# A nanobody against a DUF2344 domain-containing protein

The target is a DUF2344 domain-containing protein from unclassified Candidatus Omnitrophota, and the sequence used may be just one domain of it. Its binding site spanned several β-strands, adjoining loops and one face of a helix.

Target sequence: MKLEVVFCKKGRLRYISHLDIVRLFQRAVRRSGVNVTLSQGFTPHYKIGFSNALKLGVESEGENSIFSIDGWIGQEEFKKRINEKLPEGVKIISCKKRF

Starting nanobody: QVQLQESGGGLVQAGGSLRLSCAASGSSISNYEMGWYRQAPGKQRELVAHSKSADNTEYADSVKGRFTISRDNAKNTVYLQMNSLKPEDTAVYYCNAEPIELRPIWFFYWGQGTQVTVSS

Computed backbone of the complex, before any changes:
Amino acid sequence: MKLEVVFCKKGRLRYISHLDIVRLFQRAVRRSGVNVTLSQGFTPHYKIGFSNALKLGVESEGENSIFSIDGWIGQEEFKKRINEKLPEGVKIISCKKRF
Amino acid sequence: QVQLQESGGGLVQAGGSLRLSCAASGSSISNYEMGWYRQAPGKQRELVAHSKSADNTEYADSVKGRFTISRDNAKNTVYLQMNSLKPEDTAVYYCNAEPIELRPIWFFYWGQGTQVTVSS
């Protein structure tokens, strides 16, 4: 499934790269237990798409991204459970299933 | 990577029609899922039409039956035919390209946007 995810970055995390963003979300997915729901005990495969306009060192109120996930999860469940495990300075603002 | 250039926006009265074009360069549109997003002032950018392939298209409920996305591979161009326009359709419209073959970290591409204004 694809989720259209808008996240913000601020504070010390305004410098994170796309790779760092992927690693933050991977850790948050593991710590939240969402990976168990998606994979029935296996780490889900997910791919994260970015606009190439992401600027390092700049705070952002909304970065557009697309999560391509093997499996299904409710968009509000994903947002809530992942936000509980994200570090201060990164937060999902909006999470919508594509169509 | 692909570069996208939108055209065809403008001012139109409610009930009118416009056709937007998105000319692609640097890569063939056949390598991409193509889409049209729009952003009204103070709102988040929203997907309105998506083409996974020439015969696999999806639309937001707000535009179904009025908008049609299409491709011309020979011209490397994507179109959005917008019929029965309403004032609520007023927005900047953006063309979008997503690779069909996804890597664990992948990039999607935007055009610059074209303004569509629908007067009542």
């Amino acid at each position: 499934m694809k989720l259209e995810v808008v996240f913000c970055k601020k504070g010390r995390l305004r410098y994170i790269s796309h790779l760092d963003i992927v690693r933050l979300f991977q850790r948050a997915v593991r710590r939240s237990g969402v990976n168990v729901t998606l994979s029935q005990g296996f780490t889900p495969h997910y791919k994260i798409g970015f606009s190439n306009a992401l600027k390092l060192g700049v705070e952002s109120e909304g970065e557009n991204s697309i999560f391509s996930i093997d499996g299904w999860i409710g968009q509000e469940e994903f947002k809530k459970r992942i936000n509980e495990k994200l570090p201060e300075g990164v937060k999902i603002i909006s999470c919508k299933k594509r169509f | 990577q692909v570069q996208l250039q939108e055209s065809g926006g403008g001012l139109v009265q409610a009930g009118g029609s416009l056709r937007l074009s998105c000319a692609a360069s640097g890569s063939s549109i056949s390598n991409y899922e193509m889409g049209w997003y729009r952003q009204a002032p103070g709102k988040q950018r929203e997907l309105v039409a998506h083409s996974k392939s020439a015969d696999n298209t999806e639309y937001a409920d707000s535009v179904k039956g009025r908008f049609t996305i299409s491709r011309d591979n020979a011209k490397n161009t994507v179109y959005l035919q917008m019929n029965s326009l309403k004032p609520e359709d007023t927005a900047v419209y953006y063309c979008n390209a997503e690779p069909i073959e996804l890597r664990p970290i992948w990039f999607f591409y935007w055009g610059q946007g074209t303004q569509v204004t629908v007067s009542s």

Residues are numbered sequentially along each chain, not by an antibody scheme. All structures and changes in binding described here were predicted, not measured.

In the starting design, the binder's CDR3 paired backbone to backbone with the target's Ile48 and Phe50. The binder's Glu33 and Glu98 formed salt bridges with the target's Lys2, and Glu98 also with the target's Arg98. Each variant was built on the best design so far and compared with it.

## The CDR3 strand and the CDR2 flank

Introducing Phe107→Trp, Phe108→Tyr and Tyr109→Asn into the binder lowered its predicted affinity. Trp107 reached further, to the target's Ser51 and Leu54, and Tyr108 added hydrogen bonds to the backbone of the target's Asn64 and Ser65. However, Asn109 only grazed the target's Asn52, where tyrosine had packed, and the binder's Pro104 lost its backbone bond to the target's Ile48. The added contacts may have cost some of the strand's fit.

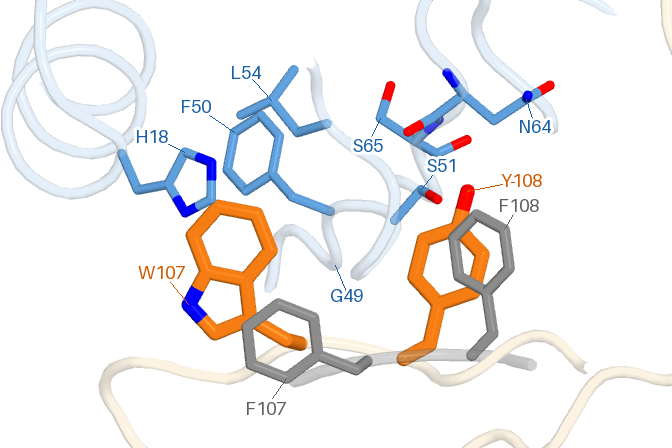
Phe108→Tyr and Phe107→Trp near the target's His18, Phe50, Leu54 and Asn64, with old side chains gray, new ones orange and target residues blue. Throughout, dashed lines are the polar contacts of just the one model drawn; the text follows the consensus of the predictions, so the two can differ.

When Ile105→Lys and Tyr109→Glu were made, the binder was expected to bind less well. Glu109 gained a hydrogen bond to the target's Asn52, but Lys105 gave up isoleucine's packing on the target's Val22 and Phe50, and backbone pairing weakened on either side of it. A charged side chain probably suited this nonpolar patch poorly.

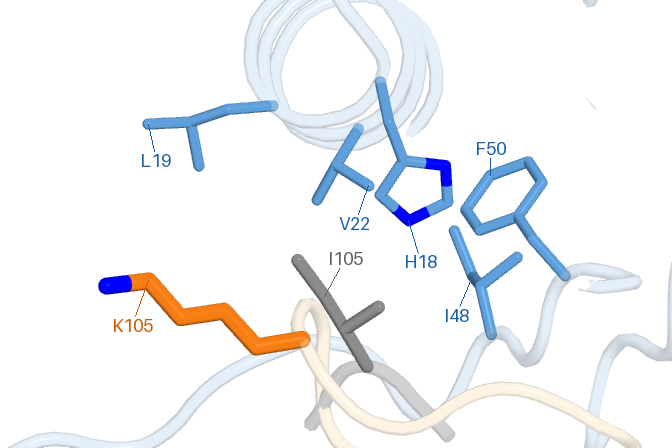
Ile105→Lys near the target's Leu19, Val22 and Phe50.

In the computational screen, Glu58→Asn, Tyr59→Lys and Tyr109→Glu were predicted to strengthen binding, and all three were carried forward. Glu109 again both packed on and hydrogen-bonded to the target's Asn52, an amide well suited to a carboxylate partner. In CDR2, position 58 still rested on the target's Phe99 and position 59 still barely reached it. The framework's Arg45 gained a backbone hydrogen bond to the target's Asn64. No single change could be credited.

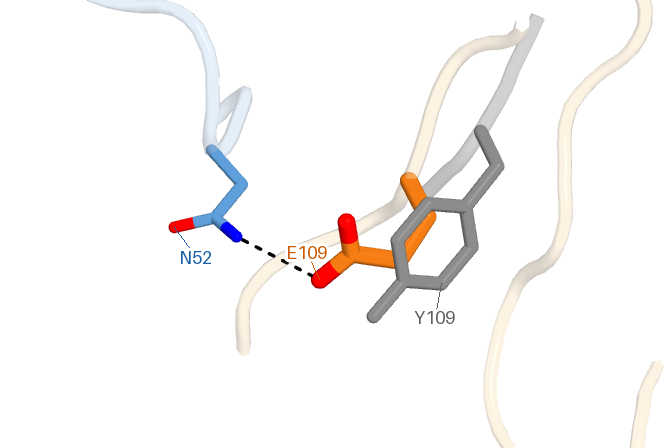
Tyr109→Glu beside the target's Asn52.

For the variant with Lys59→Gln, Ile105→Tyr and Glu109→Gly, predicted affinity fell sharply. No reliable bound arrangement emerged, so its contacts could not be read. Tyrosine may have been too bulky for isoleucine's place against the target's Val22 and His45, and glycine had no side chain to offer the target's Asn52.

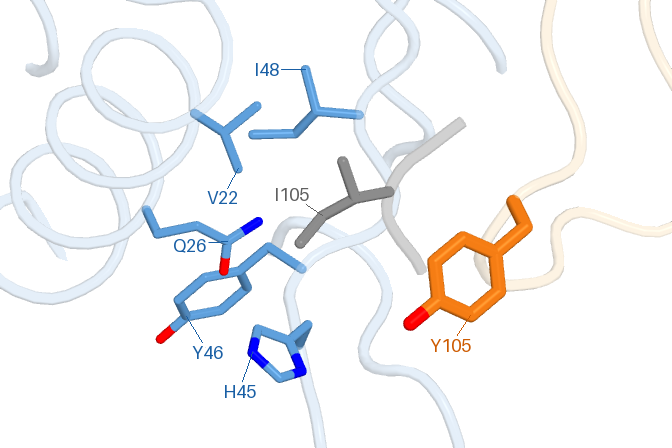
Ile105→Tyr, laid onto the earlier design's pose, near the target's Val22, Gln26 and His45.

## The charged patch and the two ends of CDR3

Introducing Glu98→Pro and Arg103→His greatly lowered the predicted affinity. Neither residue at 103 held a steady contact, whereas proline abolished the glutamate's salt bridges to the target's Lys2 and Arg98. The binder shifted, and its Glu33 also let go of the target's Lys2. Losing the charge pairing, perhaps with a distorted loop base, was the likely cause.

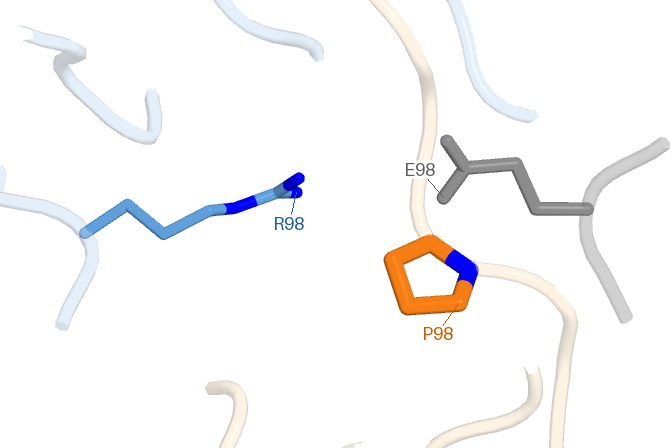
Glu98→Pro near the target's Arg98, with the old binder laid onto the new pose.

With Asn58→Phe and Phe107→Ile, the binder was expected to bind far less well. Both positions kept their partners, the target's Phe99 for 58 and its Phe50 and Asn52 for 107, so local contacts explained little. The framework, however, lost contacts with the target's Glu4, Asn64 and Phe99.

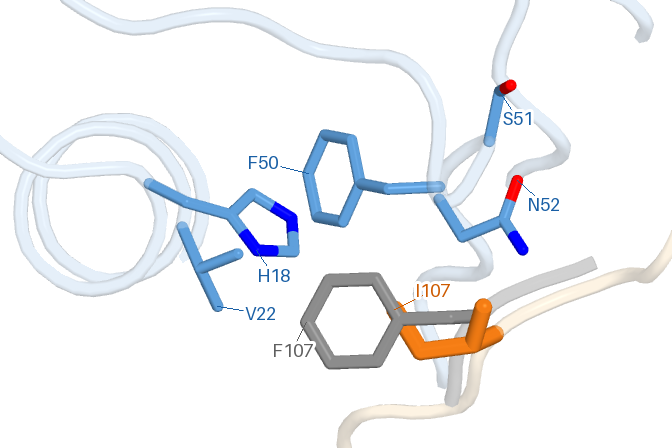
Phe107→Ile near the target's His18, Phe50 and Asn52.

Pro104→Gly with Glu109→Asn was predicted to strengthen binding, and this became the best design so far. Glycine gave up proline's packing on the target's Ser39 and His45 but kept the backbone bond to its Ile48, while Asn109 still hydrogen-bonded to the target's Asn52. The binder's Phe107 now reached the target's Val22. Glycine's small size and backbone freedom may have let the loop settle more comfortably.

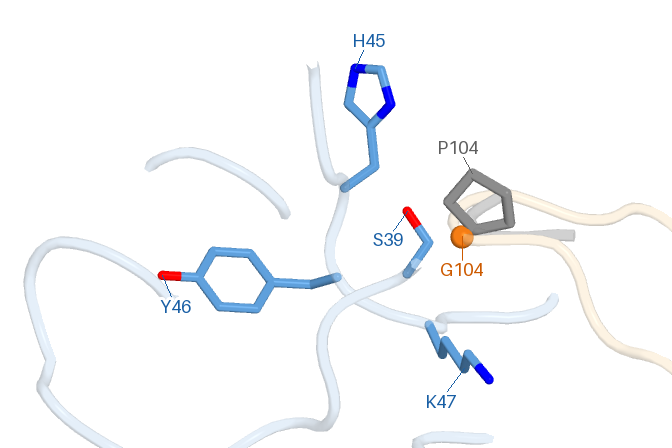
Pro104→Gly near the target's Ser39, His45 and Lys47.

For the Asn58→Arg and Phe108→Gln variant, computed affinity dropped steeply. Arg58 stayed on the target's Phe99. The phenylalanine at 108 had covered the target's Gly49, Phe50, Ser51, Asn64 and Ser65, whereas glutamine packed only on its Ile66 and hydrogen-bonded to its Gly49 backbone. Strand pairing at 108 survived, suggesting that the ring's broad cover mattered in itself.

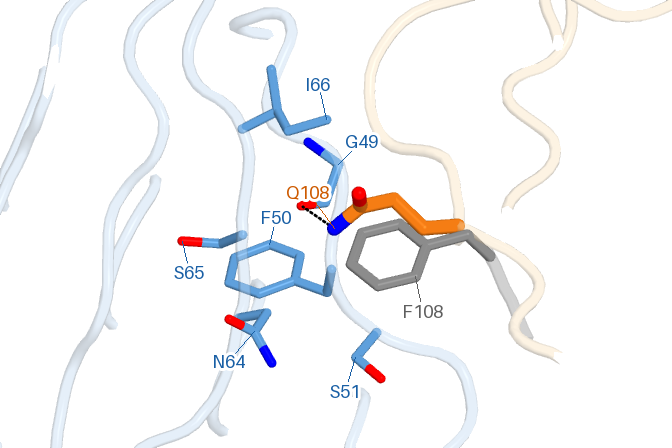
Phe108→Gln near the target's Gly49, Phe50, Asn64 and Ile66.

Introducing Lys59→Arg, Arg103→Asn and Gly104→Glu lowered the modelled affinity. Positions 59 and 103 remained at the fringe of the interface. Glu104 packed on the target's His45, but both it and the binder's Trp106 lost their backbone bonds to the target's Ile48, a hint that the new side chain disturbed the pairing.

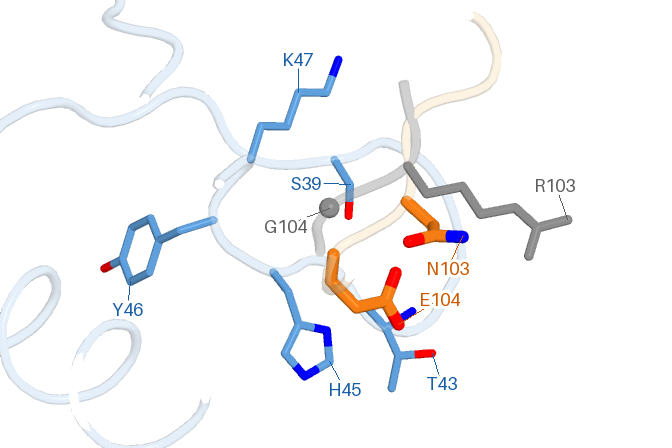
Gly104→Glu and Arg103→Asn near the target's Ser39, His45 and Lys47.

When Asn58→Gln, Leu102→Val and Arg103→Tyr were made, weaker binding was predicted. Gln58 stayed on the target's Phe99, Val102 packed on its Lys47 where leucine had only brushed it, and Tyr103 hardly reached its Ser39. Elsewhere, the binder's Glu33 lost a salt bridge to the target's Arg98. These contacts offered no clear explanation.

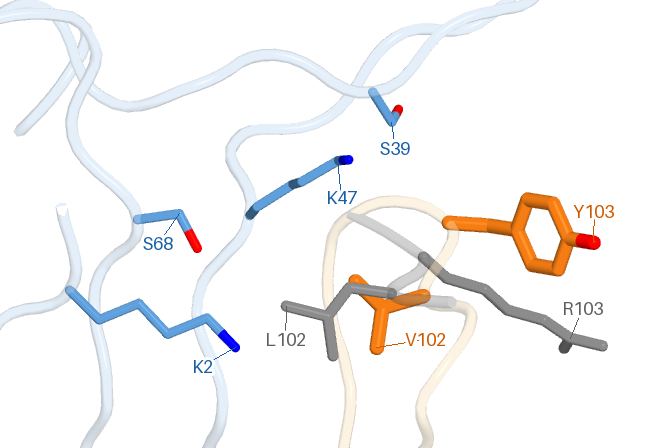
Leu102→Val and Arg103→Tyr near the target's Lys2, Ser39 and Lys47.

## The helix face and the strand edge

In the screen, Phe107→Tyr with Asn109→Glu was predicted to strengthen binding, and both changes were kept. Tyr107 no longer touched the target's Val22, but retained the ring's packing on its His18, Phe50 and Asn52 and added a hydrogen bond to that histidine. Glu109 restored packing on the target's Asn52. A ring tipped with a hydroxyl plausibly suited this partly polar surface, although neither change was tested alone.

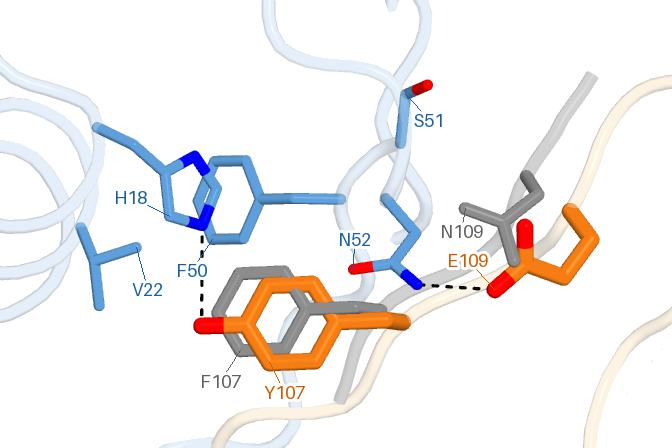
Phe107→Tyr and Asn109→Glu near the target's His18, Phe50 and Asn52.

For the Asn58→Lys and Gly104→Pro variant, predicted affinity fell sharply. Lys58 remained on the target's Phe99, and proline regained its packing on the target's Ser39 and His45 while keeping the backbone bond. No lost contact accounted for the drop, though it agreed with the earlier gain when proline was removed.

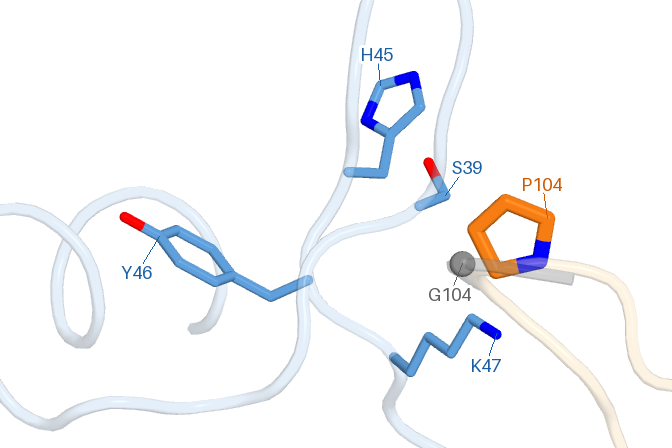
Gly104→Pro near the target's Ser39 and His45.

Introducing Gly104→Ala and Glu109→Tyr also greatly lowered the predicted affinity. Alanine kept the backbone bond and touched the target's His45, while the neighboring Ile105 lost the target's Gln26. Tyr109 packed on the target's Asn52 without glutamate's hydrogen bond. Either the missing bond or crowding by even a methyl group could have contributed.

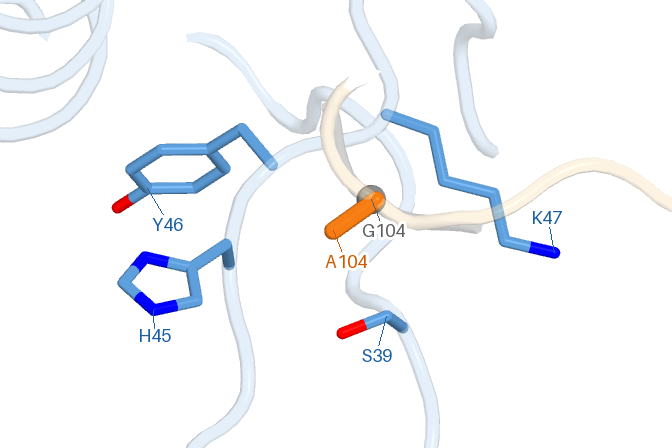
Gly104→Ala near the target's Ser39 and His45.

With Gly104→Lys and Phe108→Ile, the binder was expected to bind much less well. Lys104 met the target's His45 and lost the backbone bond to its Ile48. Ile108 covered less than the ring had, missing the target's Ser51 and Asn64, and lost a backbone bond to its Asn52. The paired strand thus appeared to fray at both ends.

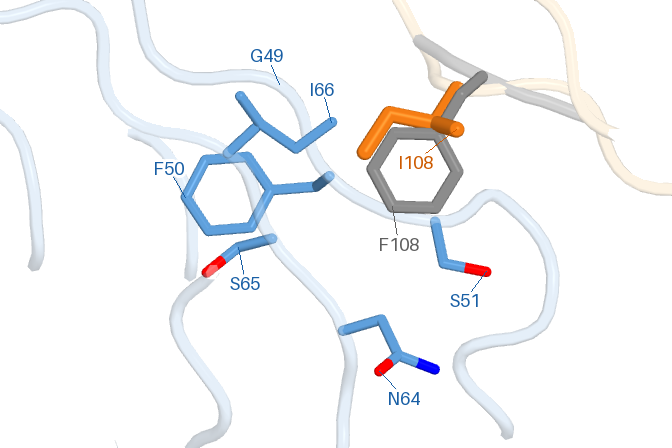
Phe108→Ile near the target's Phe50, Ser51, Asn64 and Ile66.

Gly104→Phe with Ile105→Phe was predicted to weaken binding greatly. Phe104 lay on the target's His45, and Phe105 kept the target's Val22 but traded its Gln26 and His45 for Leu19. Binder positions 104 and 106 both lost their backbone bonds to the target's Ile48, suggesting that the two rings did not fit beside an intact pairing.

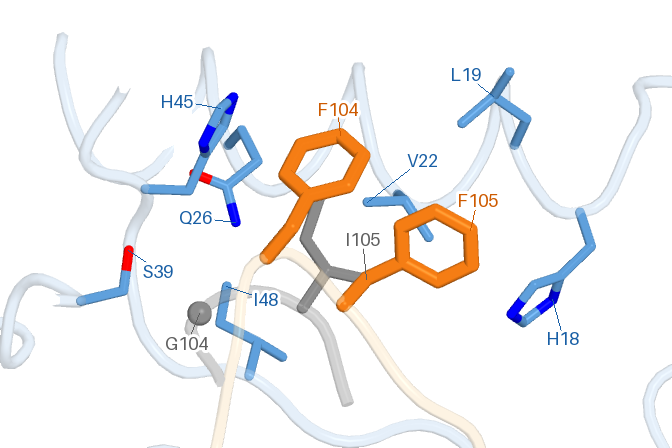
Ile105→Phe and Gly104→Phe near the target's Leu19, Val22, His45 and Ile48.

## The sheet face and the binder's core

For the Ile105→Val and Phe108→Tyr variant, computed affinity fell. Valine stayed on the target's Val22 and Gln26, exchanging its His45 for Phe50. Tyr108 again hydrogen-bonded to the backbone of the target's Asn64 and Ser65, but the framework's Glu46 lost its salt bridge to the target's Lys96. In both variants that carried it, the extra hydroxyl brought new bonds without a net predicted gain.

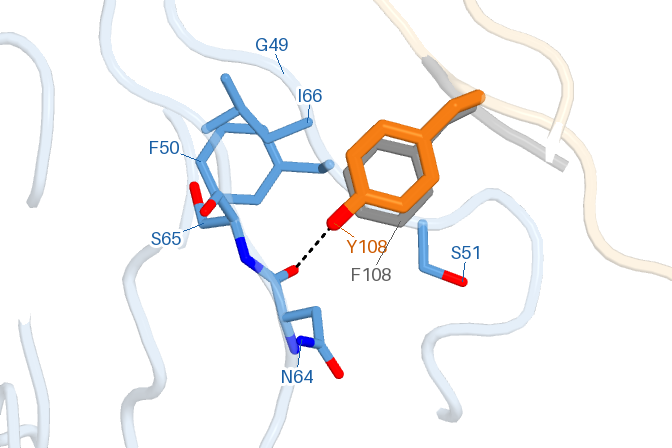
Phe108→Tyr near the target's Phe50, Asn64 and Ser65.

Introducing His50→Arg and Phe108→Gln greatly lowered the predicted affinity, and no trustworthy complex was obtained. The binder's His50 had only brushed the target's Arg98 and Phe99, so arginine there might have brought like charges together. Glutamine again removed the broadly packed ring at 108. Without a dependable structure, both explanations remained tentative.

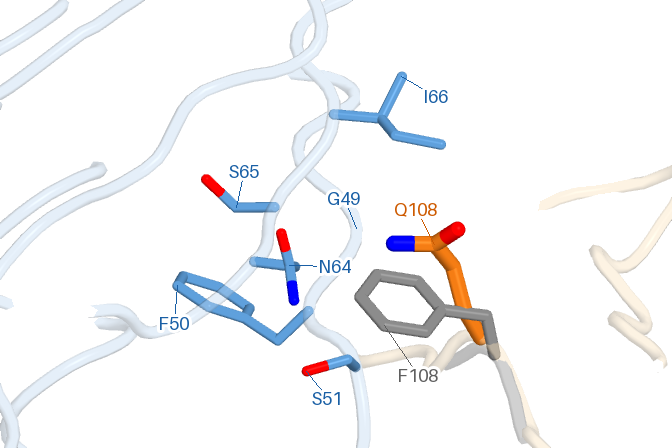
Phe108→Gln near the target's Gly49, Phe50, Asn64 and Ile66.

## What the target asked of a binder

The best design overall was the one obtained with Phe107→Tyr and Asn109→Glu. It differed from the start by Glu58→Asn, Tyr59→Lys, Pro104→Gly, Phe107→Tyr and Tyr109→Glu, and was predicted to bind far better, through a confidently modelled interface.

Final nanobody: QVQLQESGGGLVQAGGSLRLSCAASGSSISNYEMGWYRQAPGKQRELVAHSKSADNTNKADSVKGRFTISRDNAKNTVYLQMNSLKPEDTAVYYCNAEPIELRGIWYFEWGQGTQVTVSS

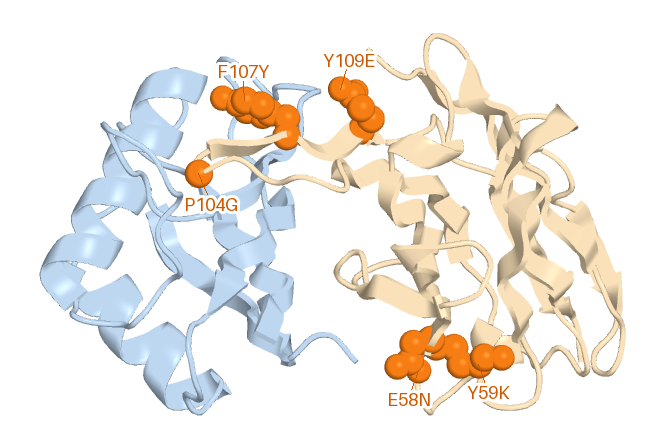
The final complex, with the target pale blue, the binder pale orange and side chains that differ from the start as orange spheres.

Because changes always came in groups, each positional preference was an inference. The predictions favored a CDR3 paired as a strand with the target's Ile48, Phe50 and Asn52, with glycine at binder position 104 and isoleucine at 105, against the target's helix. Trp106, never varied, contributed both pairing and packing. Tyrosine was favored at 107, reaching the target's His18, phenylalanine at 108, spread across the sheet, and a hydrogen-bonding glutamate or asparagine at 109, facing the target's Asn52.

Beyond the strand, the predictions favored keeping the binder's Glu98 against the target's Lys2 and Arg98, and a small, neutral asparagine at 58 beside the target's Phe99. They argued against side chains at 104, charge or aromatic bulk at 105, loss of the ring at 107 or 108, and added contacts that came at the expense of backbone pairing.